The binder covers a largely helical face of a death-on-curing family toxin, from a type II toxin-antitoxin system in Gammaproteobacteria. This surface mixes nonpolar side chains with acidic and basic ones, and extends onto nearby loops and strands.

Target sequence: MIDLDDLTHLTALEIRAIHDSILMGNPGLKGSRPDLSVDSLIGRIHTNLAYQPAASIAEVAALYAEVIARGHVFNDGNKRTALVCMLTFLDLNGYTLKADQNAVADQMVDLAEGKLGRQLFSTWLAPKLLSH

The starting design is a helical minibinder of 87 residues: MVKIDTELAARLIFAVEEVLGDSEYYTPGAAVRIARKIEKNPGEPEKALEEVAEEMKERAKKVGMSNDEIKELIEEFLKLAKEVLNQ

Structure prediction before any mutation:
């Protein structure tokens, strides 16, 4: 059983590296905004968890996806960065998402646009997580 | 000795994405796990690769990949990851 107080979180270096890898595969995309810090994303995730503790790892994963997808830290690639960070967070904590890739993409679009809230997204995620 | 910075980590993540982009085993975390292992032991980067490759094999079996698919995945992963770490 996962201890929600003992989760492995991503570092700023790792989030930036994930975004930079996405830019490598998409040469037309623009890099990060110079006046914004990846540390602010990490801070918002931790502040949200302190104020509203999560009941499951799916809720923490959904929080990663929401904060990064809507965070406006990067000029391009926010949705893809959010997805990869969420999946990396899950992997580091012993879970793999098994879901149709098109369905995941649709969920990420709706989440980023505000049409889907993170609570409903976490409910969608939960039955699709496979433990290692 | 291998020093992990943002550029090297990004290149590792890119290499893992090239291998896993079409596979039923979708786990982008392998590159981050390699980077973390190298940070703990920078003199043994190939040991880090081998350890993560074994973890990938075990996880791929649990999600139902065939032995042939796993073999091809791991061989390509190790080739690309070694190229990144040796540049």
């Amino acid at each position: 059983m996962i201890d929600l107080d003992d989760l492995t979180h991503l570092t700023a270096l790792e989030i930036r590296a994930i975004h930079d890898s996405i830019l490598m595969g998409n040469p037309g995309l623009k890099g990060s905004r110079p006046d914004l810090s990846v540390d602010s994303l990490i801070g918002r995730i931790h502040t949200n968890l302190a104020y509203q503790p999560a009941a499951s790892i799916a809720e923490v994963a959904a929080l990663y996806a929401e904060v990064i997808a809507r965070g406006h830290v990067f000029n391009d690639g926010n949705k893809r960065t959010a997805l990869v960070c969420m999946l990396t967070f899950l992997d580091l904590n012993g879970y793999t998402l098994k879901a149709d890739q098109n369905a995941v993409a649709d969920q990420m679009v709706d989440l980023a646009e505000g049409k889907l809230g993170r609570q409903l997204f976490s409910t969608w995620l939960a039955p699709k997580l496979l433990s290692h | 000795m291998v020093k992990i910075d943002t550029e090297l980590a990004a290149r590792l993540i890119f290499a893992v994405e090239e291998v896993l982009g079409d596979s039923e085993y979708y786990t982008p975390g392998a590159a981050v796990r390699i980077a973390r292992k190298i940070e703990k032991n920078p003199g043994e980067p190939e040991k880090a690769l081998e350890e993560v490759a074994e973890e990938m094999k075990e996880r791929a079996k649990k999600v139902g990949m065939s032995n042939d698919e796993i073999k091809e995945l791991i061989e390509e992963f190790l080739k690309l990851a070694k190229e990144v770490l040796n540049q």

Each candidate makes one substitution in the baseline, the best design so far. All structures and outcomes here are computed predictions, judged at the interface, and none is measured.

## Position 13, I to V

What happens with I to V at position 13, where the binder's first helix rests against target residues A17, I18 and S21? The candidate is predicted to bind worse, so I13 stays.

Valine still meets I18 and S21 but loses A17. New contacts elsewhere, from binder F14 to target S21 and from the backbone of binder G29 to target D91, do not compensate. Isoleucine's extra carbon probably helps fill the space against the target helix.

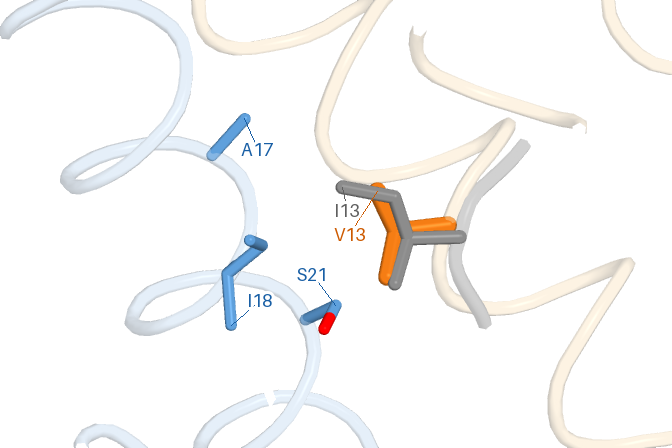
I to V at position 13, with the old side chain in gray, the new one in orange and target A17, I18 and S21 in blue. Each close-up shows one of several predicted models, with close polar atoms joined by dashes; the text counts only contacts that most of the models share.

## Position 26, Y to A

Binder Y26 lies in a loop and leans on target L87. How does Y to A at position 26 fare? It ranks about the same, and the baseline keeps tyrosine.

Alanine has no lasting contact with the target, and the salt bridge from binder E17 to target R80 also disappears. Neither interaction seems essential in this setting.

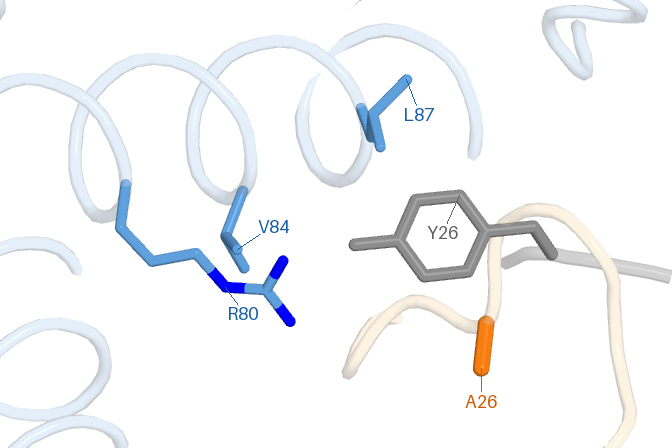
Y to A at position 26, beside target R80, V84 and L87.

## Position 59, R to T

In the third helix, binder R59 forms a salt bridge with target D91 and lies against target H132, with which it shares a hydrogen bond. What does R to T at position 59 do? Predicted affinity is essentially unchanged, and R59 is retained.

Threonine touches target T96 and H132, while binder V63 gains contact with target L130 and a backbone hydrogen bond to target K98. These additions may offset the lost polar bonds.

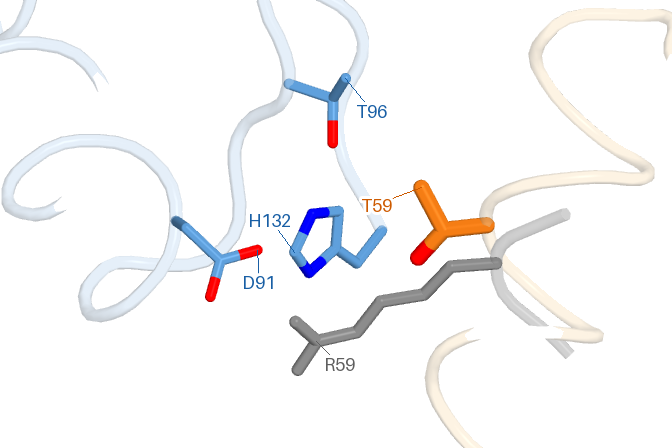
R to T at position 59, with target D91, T96 and H132.

## Position 5, D to E

Binder D5, in the loop just before the first helix, only grazes target L13. Does D to E at position 5 matter? The candidate ranks lower and is set aside.

Glutamate keeps the charge but makes no stable target contact. The contacts offer little explanation, though aspartate often caps the start of a helix, a job the longer glutamate does less well.

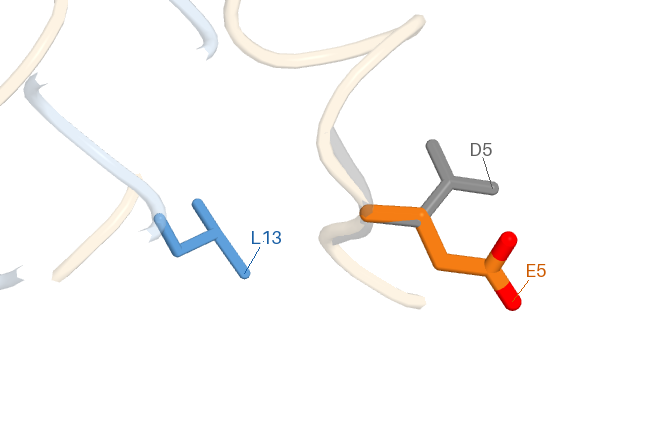
D to E at position 5, near target L13.

## Position 14, F to R

Binder F14, on the first helix, covers target M24 and G25. What comes of F to R at position 14? By the model, binding is about as likely as before, and F14 stays.

Arginine reaches the same residues, probably using the nonpolar stem of its side chain. Binder A10 also picks up target M24, and binder K62 hydrogen-bonds to the backbone of target S131.

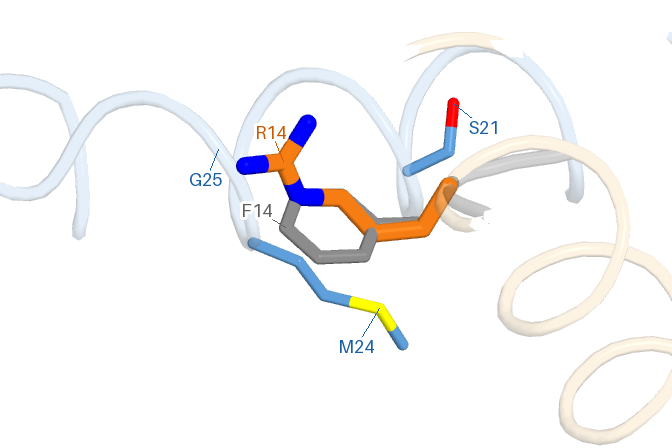
F to R at position 14, with target S21, M24 and G25.

## Position 14, F to Y

What about F to Y at position 14, which adds a hydroxyl to the ring lying over target M24 and G25? This candidate ranks roughly level with the baseline and is not adopted.

Tyrosine preserves both contacts. Its hydroxyl apparently fits without finding a useful partner.

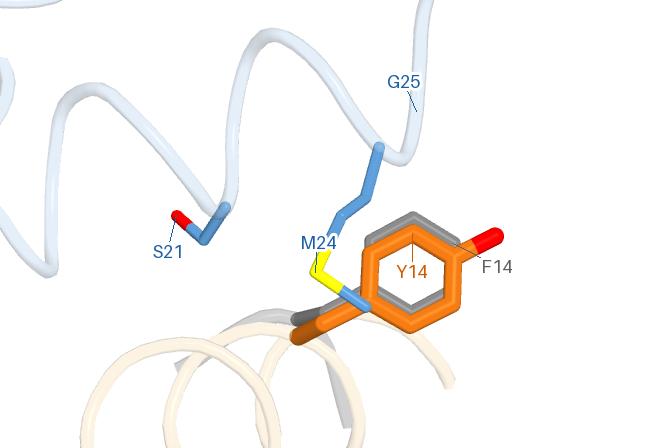
F to Y at position 14, with target S21, M24 and G25.

## Position 14, F to L

How does the design respond to F to L at position 14, which takes the aromatic ring away from target M24 and G25? Predicted affinity hardly moves, so phenylalanine remains.

Leucine holds on to M24 alone, and binder A10 now touches that residue too. Every side chain tried here reaches M24, which suggests that covering it may be enough.

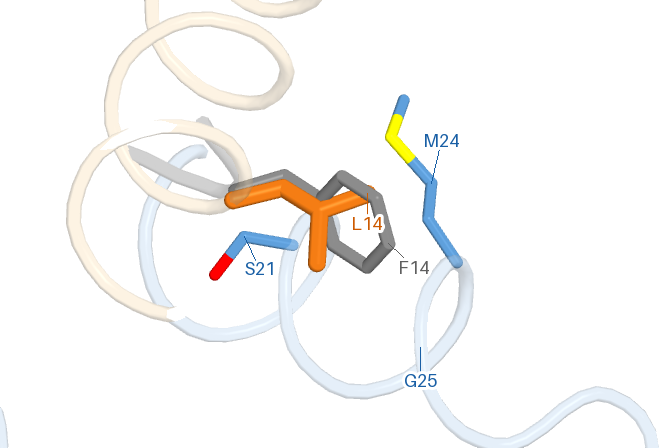
F to L at position 14, with target S21, M24 and G25.

## Position 62, K to Q

Binder K62, in the third helix, donates a hydrogen bond to the backbone of target H132. What follows from K to Q at position 62? The ranking is much the same, and K62 is kept.

Glutamine only brushes target S131 and H132. These residues end the target chain, where flexibility may make a hydrogen bond worth little.

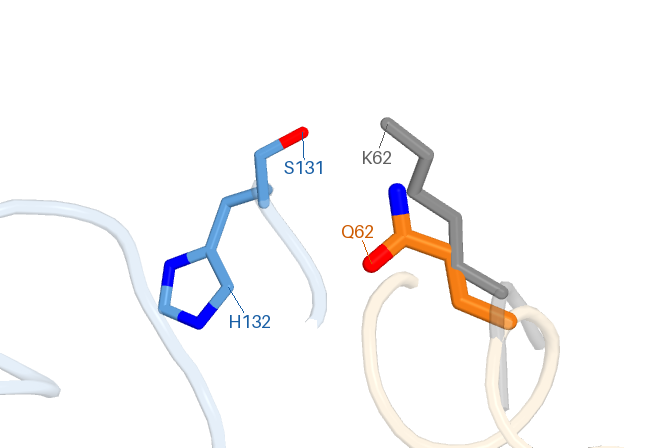
K to Q at position 62, near target S131 and H132.

## Position 32, V to A

On the second helix, binder V32 nestles among target E14, T88 and L92. What is the effect of V to A at position 32? The candidate is predicted to bind about as well, leaving the baseline as it is.

Alanine retains only L92, which binder R36 now contacts as well. That neighbor may make up for some of the missing bulk.

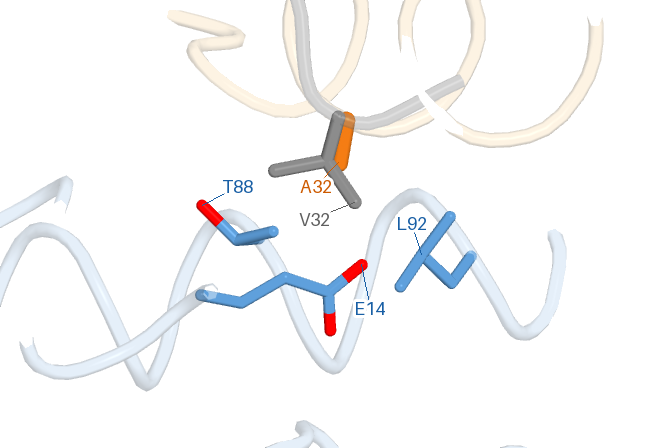
V to A at position 32, with target E14, T88 and L92.

## Position 36, R to E

A turn further along, binder R36 makes a salt bridge with target E14 and a hydrogen bond to the backbone of target H9. How does R to E at position 36 turn out? Predicted affinity is lower, so arginine stays.

Both bonds vanish, and the new glutamate sits against E14, bringing two negative charges together. This probably accounts for the drop, despite a new hydrogen bond from binder R59 to the backbone of target D91.

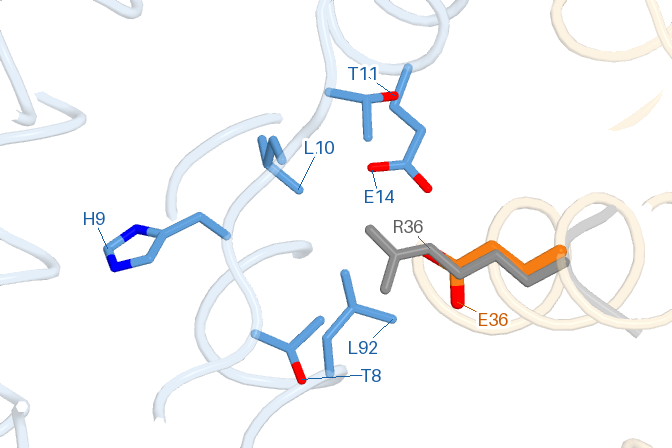
R to E at position 36, with target residues including H9, E14 and L92.

## Position 36, R to L

What does R to L at position 36 bring, with a nonpolar side chain replacing the one bonded to target H9 and E14? The candidate ranks far lower and is dropped.

Leucine scarcely reaches E14, and binder E17 loses its salt bridge to target R80. Since an uncharged residue fares even worse than glutamate, repulsion cannot be the whole story. The likely shared cost is the loss of arginine's polar bonds.

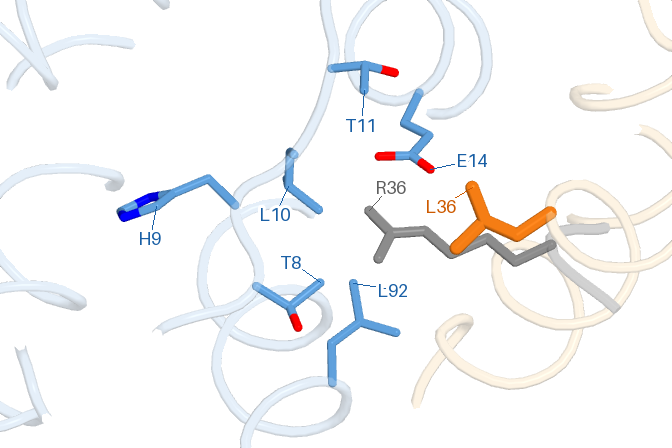
R to L at position 36, with target residues including H9, E14 and L92.

## Position 6, T to E

Binder T6 begins the first helix, touching target R16 and A17. What happens with T to E at position 6? The candidate is predicted to bind better and becomes the baseline.

Glutamate keeps both contacts and forms a salt bridge with R16. It also lies against target D20, but attraction to R16 seems to outweigh that like charge. Elsewhere, binder R59 gains a hydrogen bond to the backbone of target D91, while binder K62 loses its bond to target H132.

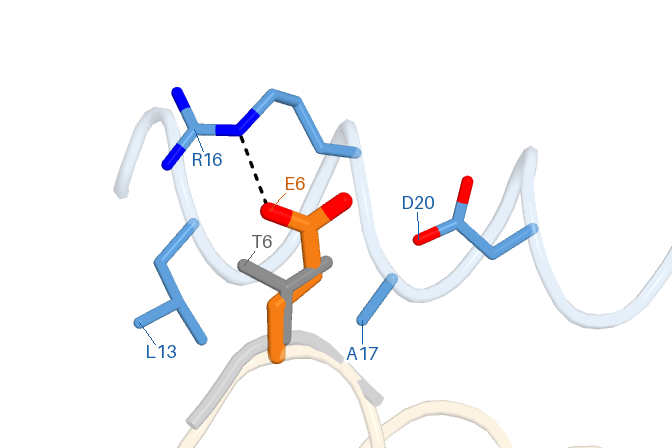
T to E at position 6, with target L13, R16, A17 and D20.

## Position 5, D to V

With E6 next door, binder D5 still only skims target L13. How does D to V at position 5 fare? By the model, this candidate is far less likely to bind, and D5 is retained.

Valine settles against target A17, and binder V2 against target L13. Meanwhile binder E6 loses target R16, salt bridge included, and binder A10 loses A17. This end of the binder appears to shift, which fits the idea that aspartate holds the start of the helix in place better than valine or glutamate.

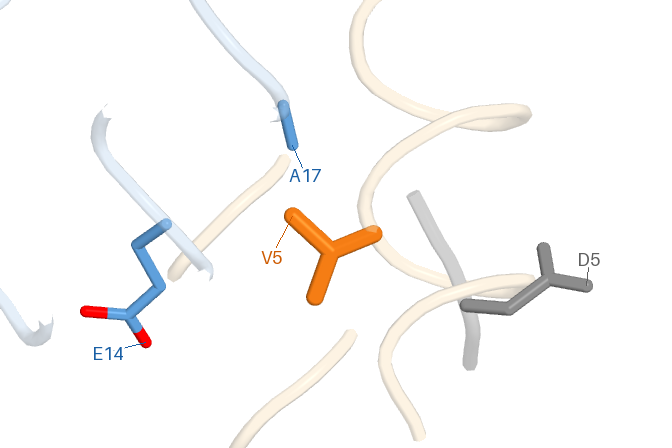
D to V at position 5, with the old binder laid onto the new pose beside target E14 and A17.

## Position 6, E to N

Binder E6 touches target R16, A17 and D20, pairing its charge with R16. What does E to N at position 6 do? It ranks lower, so E6 stays.

Asparagine hydrogen-bonds to D20 but gives up the other contacts, and binder R59 loses its bond to the backbone of target D91. Easing the repulsion with D20 apparently does not repay the loss of R16 and A17.

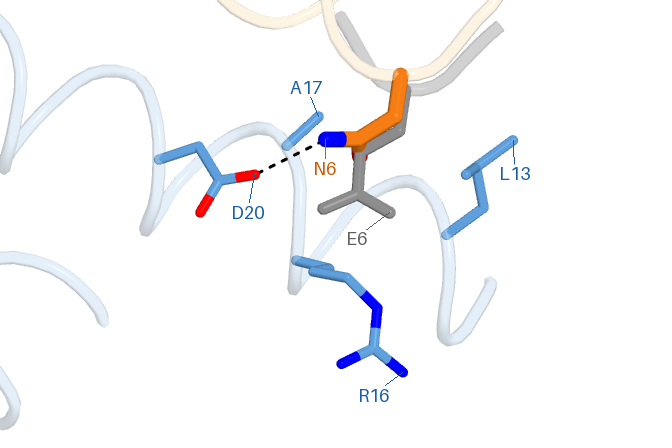
E to N at position 6, with target L13, R16, A17 and D20.

## Position 63, V to S

In the baseline's third helix, V63 rests on target T96 and L130, and its backbone hydrogen-bonds to target K98. Does V to S at position 63 make a difference? Predicted affinity is about the same, and valine is kept.

Serine has no persistent target contact. Hydrogen bonds from binder Y26 to target R80 and from binder R59 to the backbone of target D91 also go, while binder K62 regains its bond to target H132. The contacts do not readily explain why these losses cost so little.

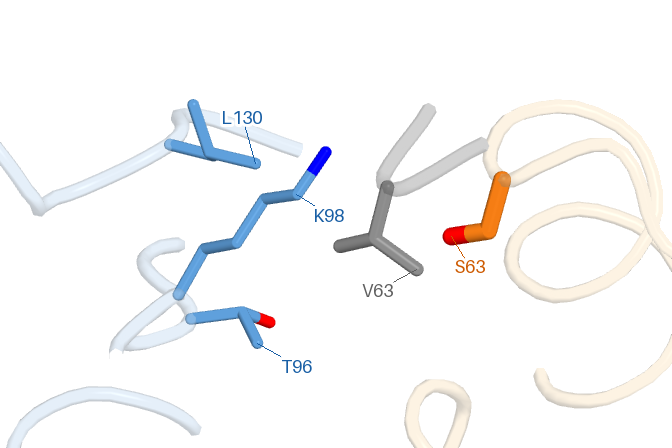
V to S at position 63, with target T96, K98 and L130.

## Position 6, E to D

What results from E to D at position 6, which takes one carbon out of the side chain that bridges to target R16 and touches A17 and D20? The candidate is predicted to bind far worse, and the baseline keeps E6.

Aspartate makes only glancing contact with target L13, R16 and A17, and the salt bridge is gone. Taken with threonine and asparagine, this suggests that the position needs reach as well as charge.

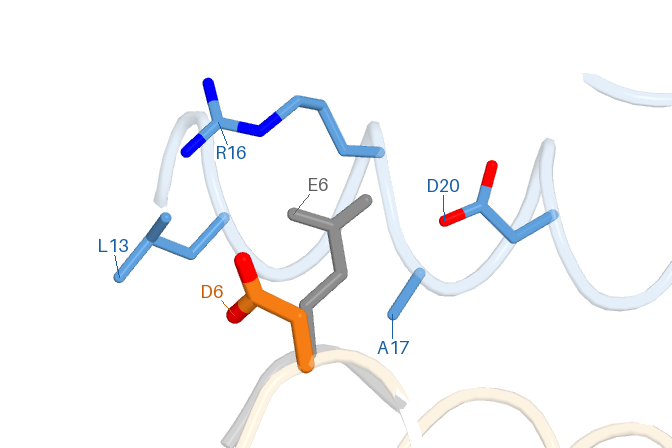
E to D at position 6, with target L13, R16, A17 and D20.

## Position 78, L to V

Binder L78 lies in the fourth helix and has no regular contact with the target. What comes of L to V at position 78? The candidate ranks higher and becomes the baseline.

Valine does not engage the target either, and binder R59 loses its hydrogen bond to the backbone of target D91, so the contacts leave the gain unexplained. A change in the binder's internal packing is one possibility.

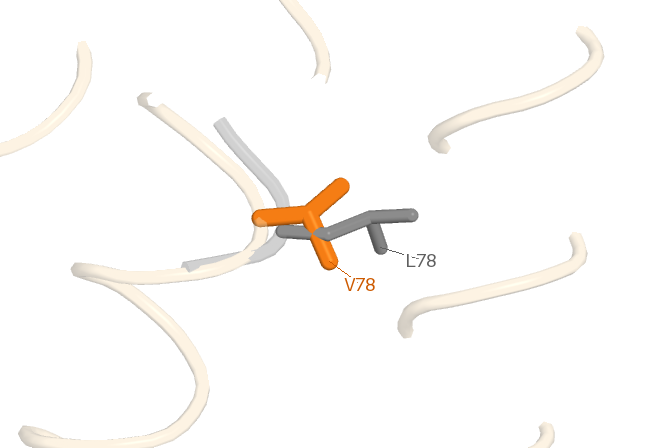
L to V at position 78, with no target residue close enough to be drawn.

## The resulting design

The best design overall carries T to E at position 6 and L to V at position 78. It is predicted to bind better than the start, and its interface is modelled with confidence.

Its sequence: MVKIDEELAARLIFAVEEVLGDSEYYTPGAAVRIARKIEKNPGEPEKALEEVAEEMKERAKKVGMSNDEIKELIEEFVKLAKEVLNQ

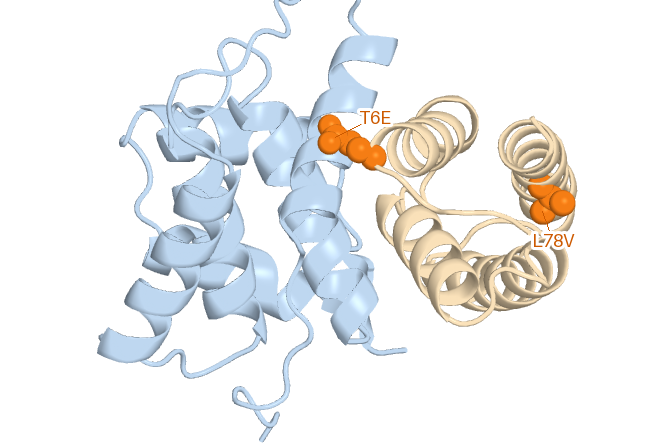
The whole complex, with the target in pale blue, the binder in pale orange and the substituted side chains, E6 and V78, as orange spheres.

## What this target wants

The predictions favor long, oppositely charged partners for two target residues: glutamate at binder position 6 for target R16, and arginine at position 36 for target E14 and the backbone of H9. They also prefer isoleucine to valine at position 13, against target A17, I18 and S21. Aspartate at position 5 and valine at position 78 are favored too, possibly through their effects on the binder's own shape.

Binder position 14 accepts aromatic, aliphatic or long charged side chains over target M24, and positions 26, 32, 59, 62 and 63 each tolerate the one substitution tried. Binder A10 and P28 also sit against the target's helices, but their preferences are untested.

The changes to avoid, by the model, are a shorter side chain at position 6 or 13, an acidic or nonpolar one at position 36, and glutamate or valine at position 5. Even exchanging aspartate and glutamate, which preserves charge, lowers predicted affinity at both positions 5 and 6.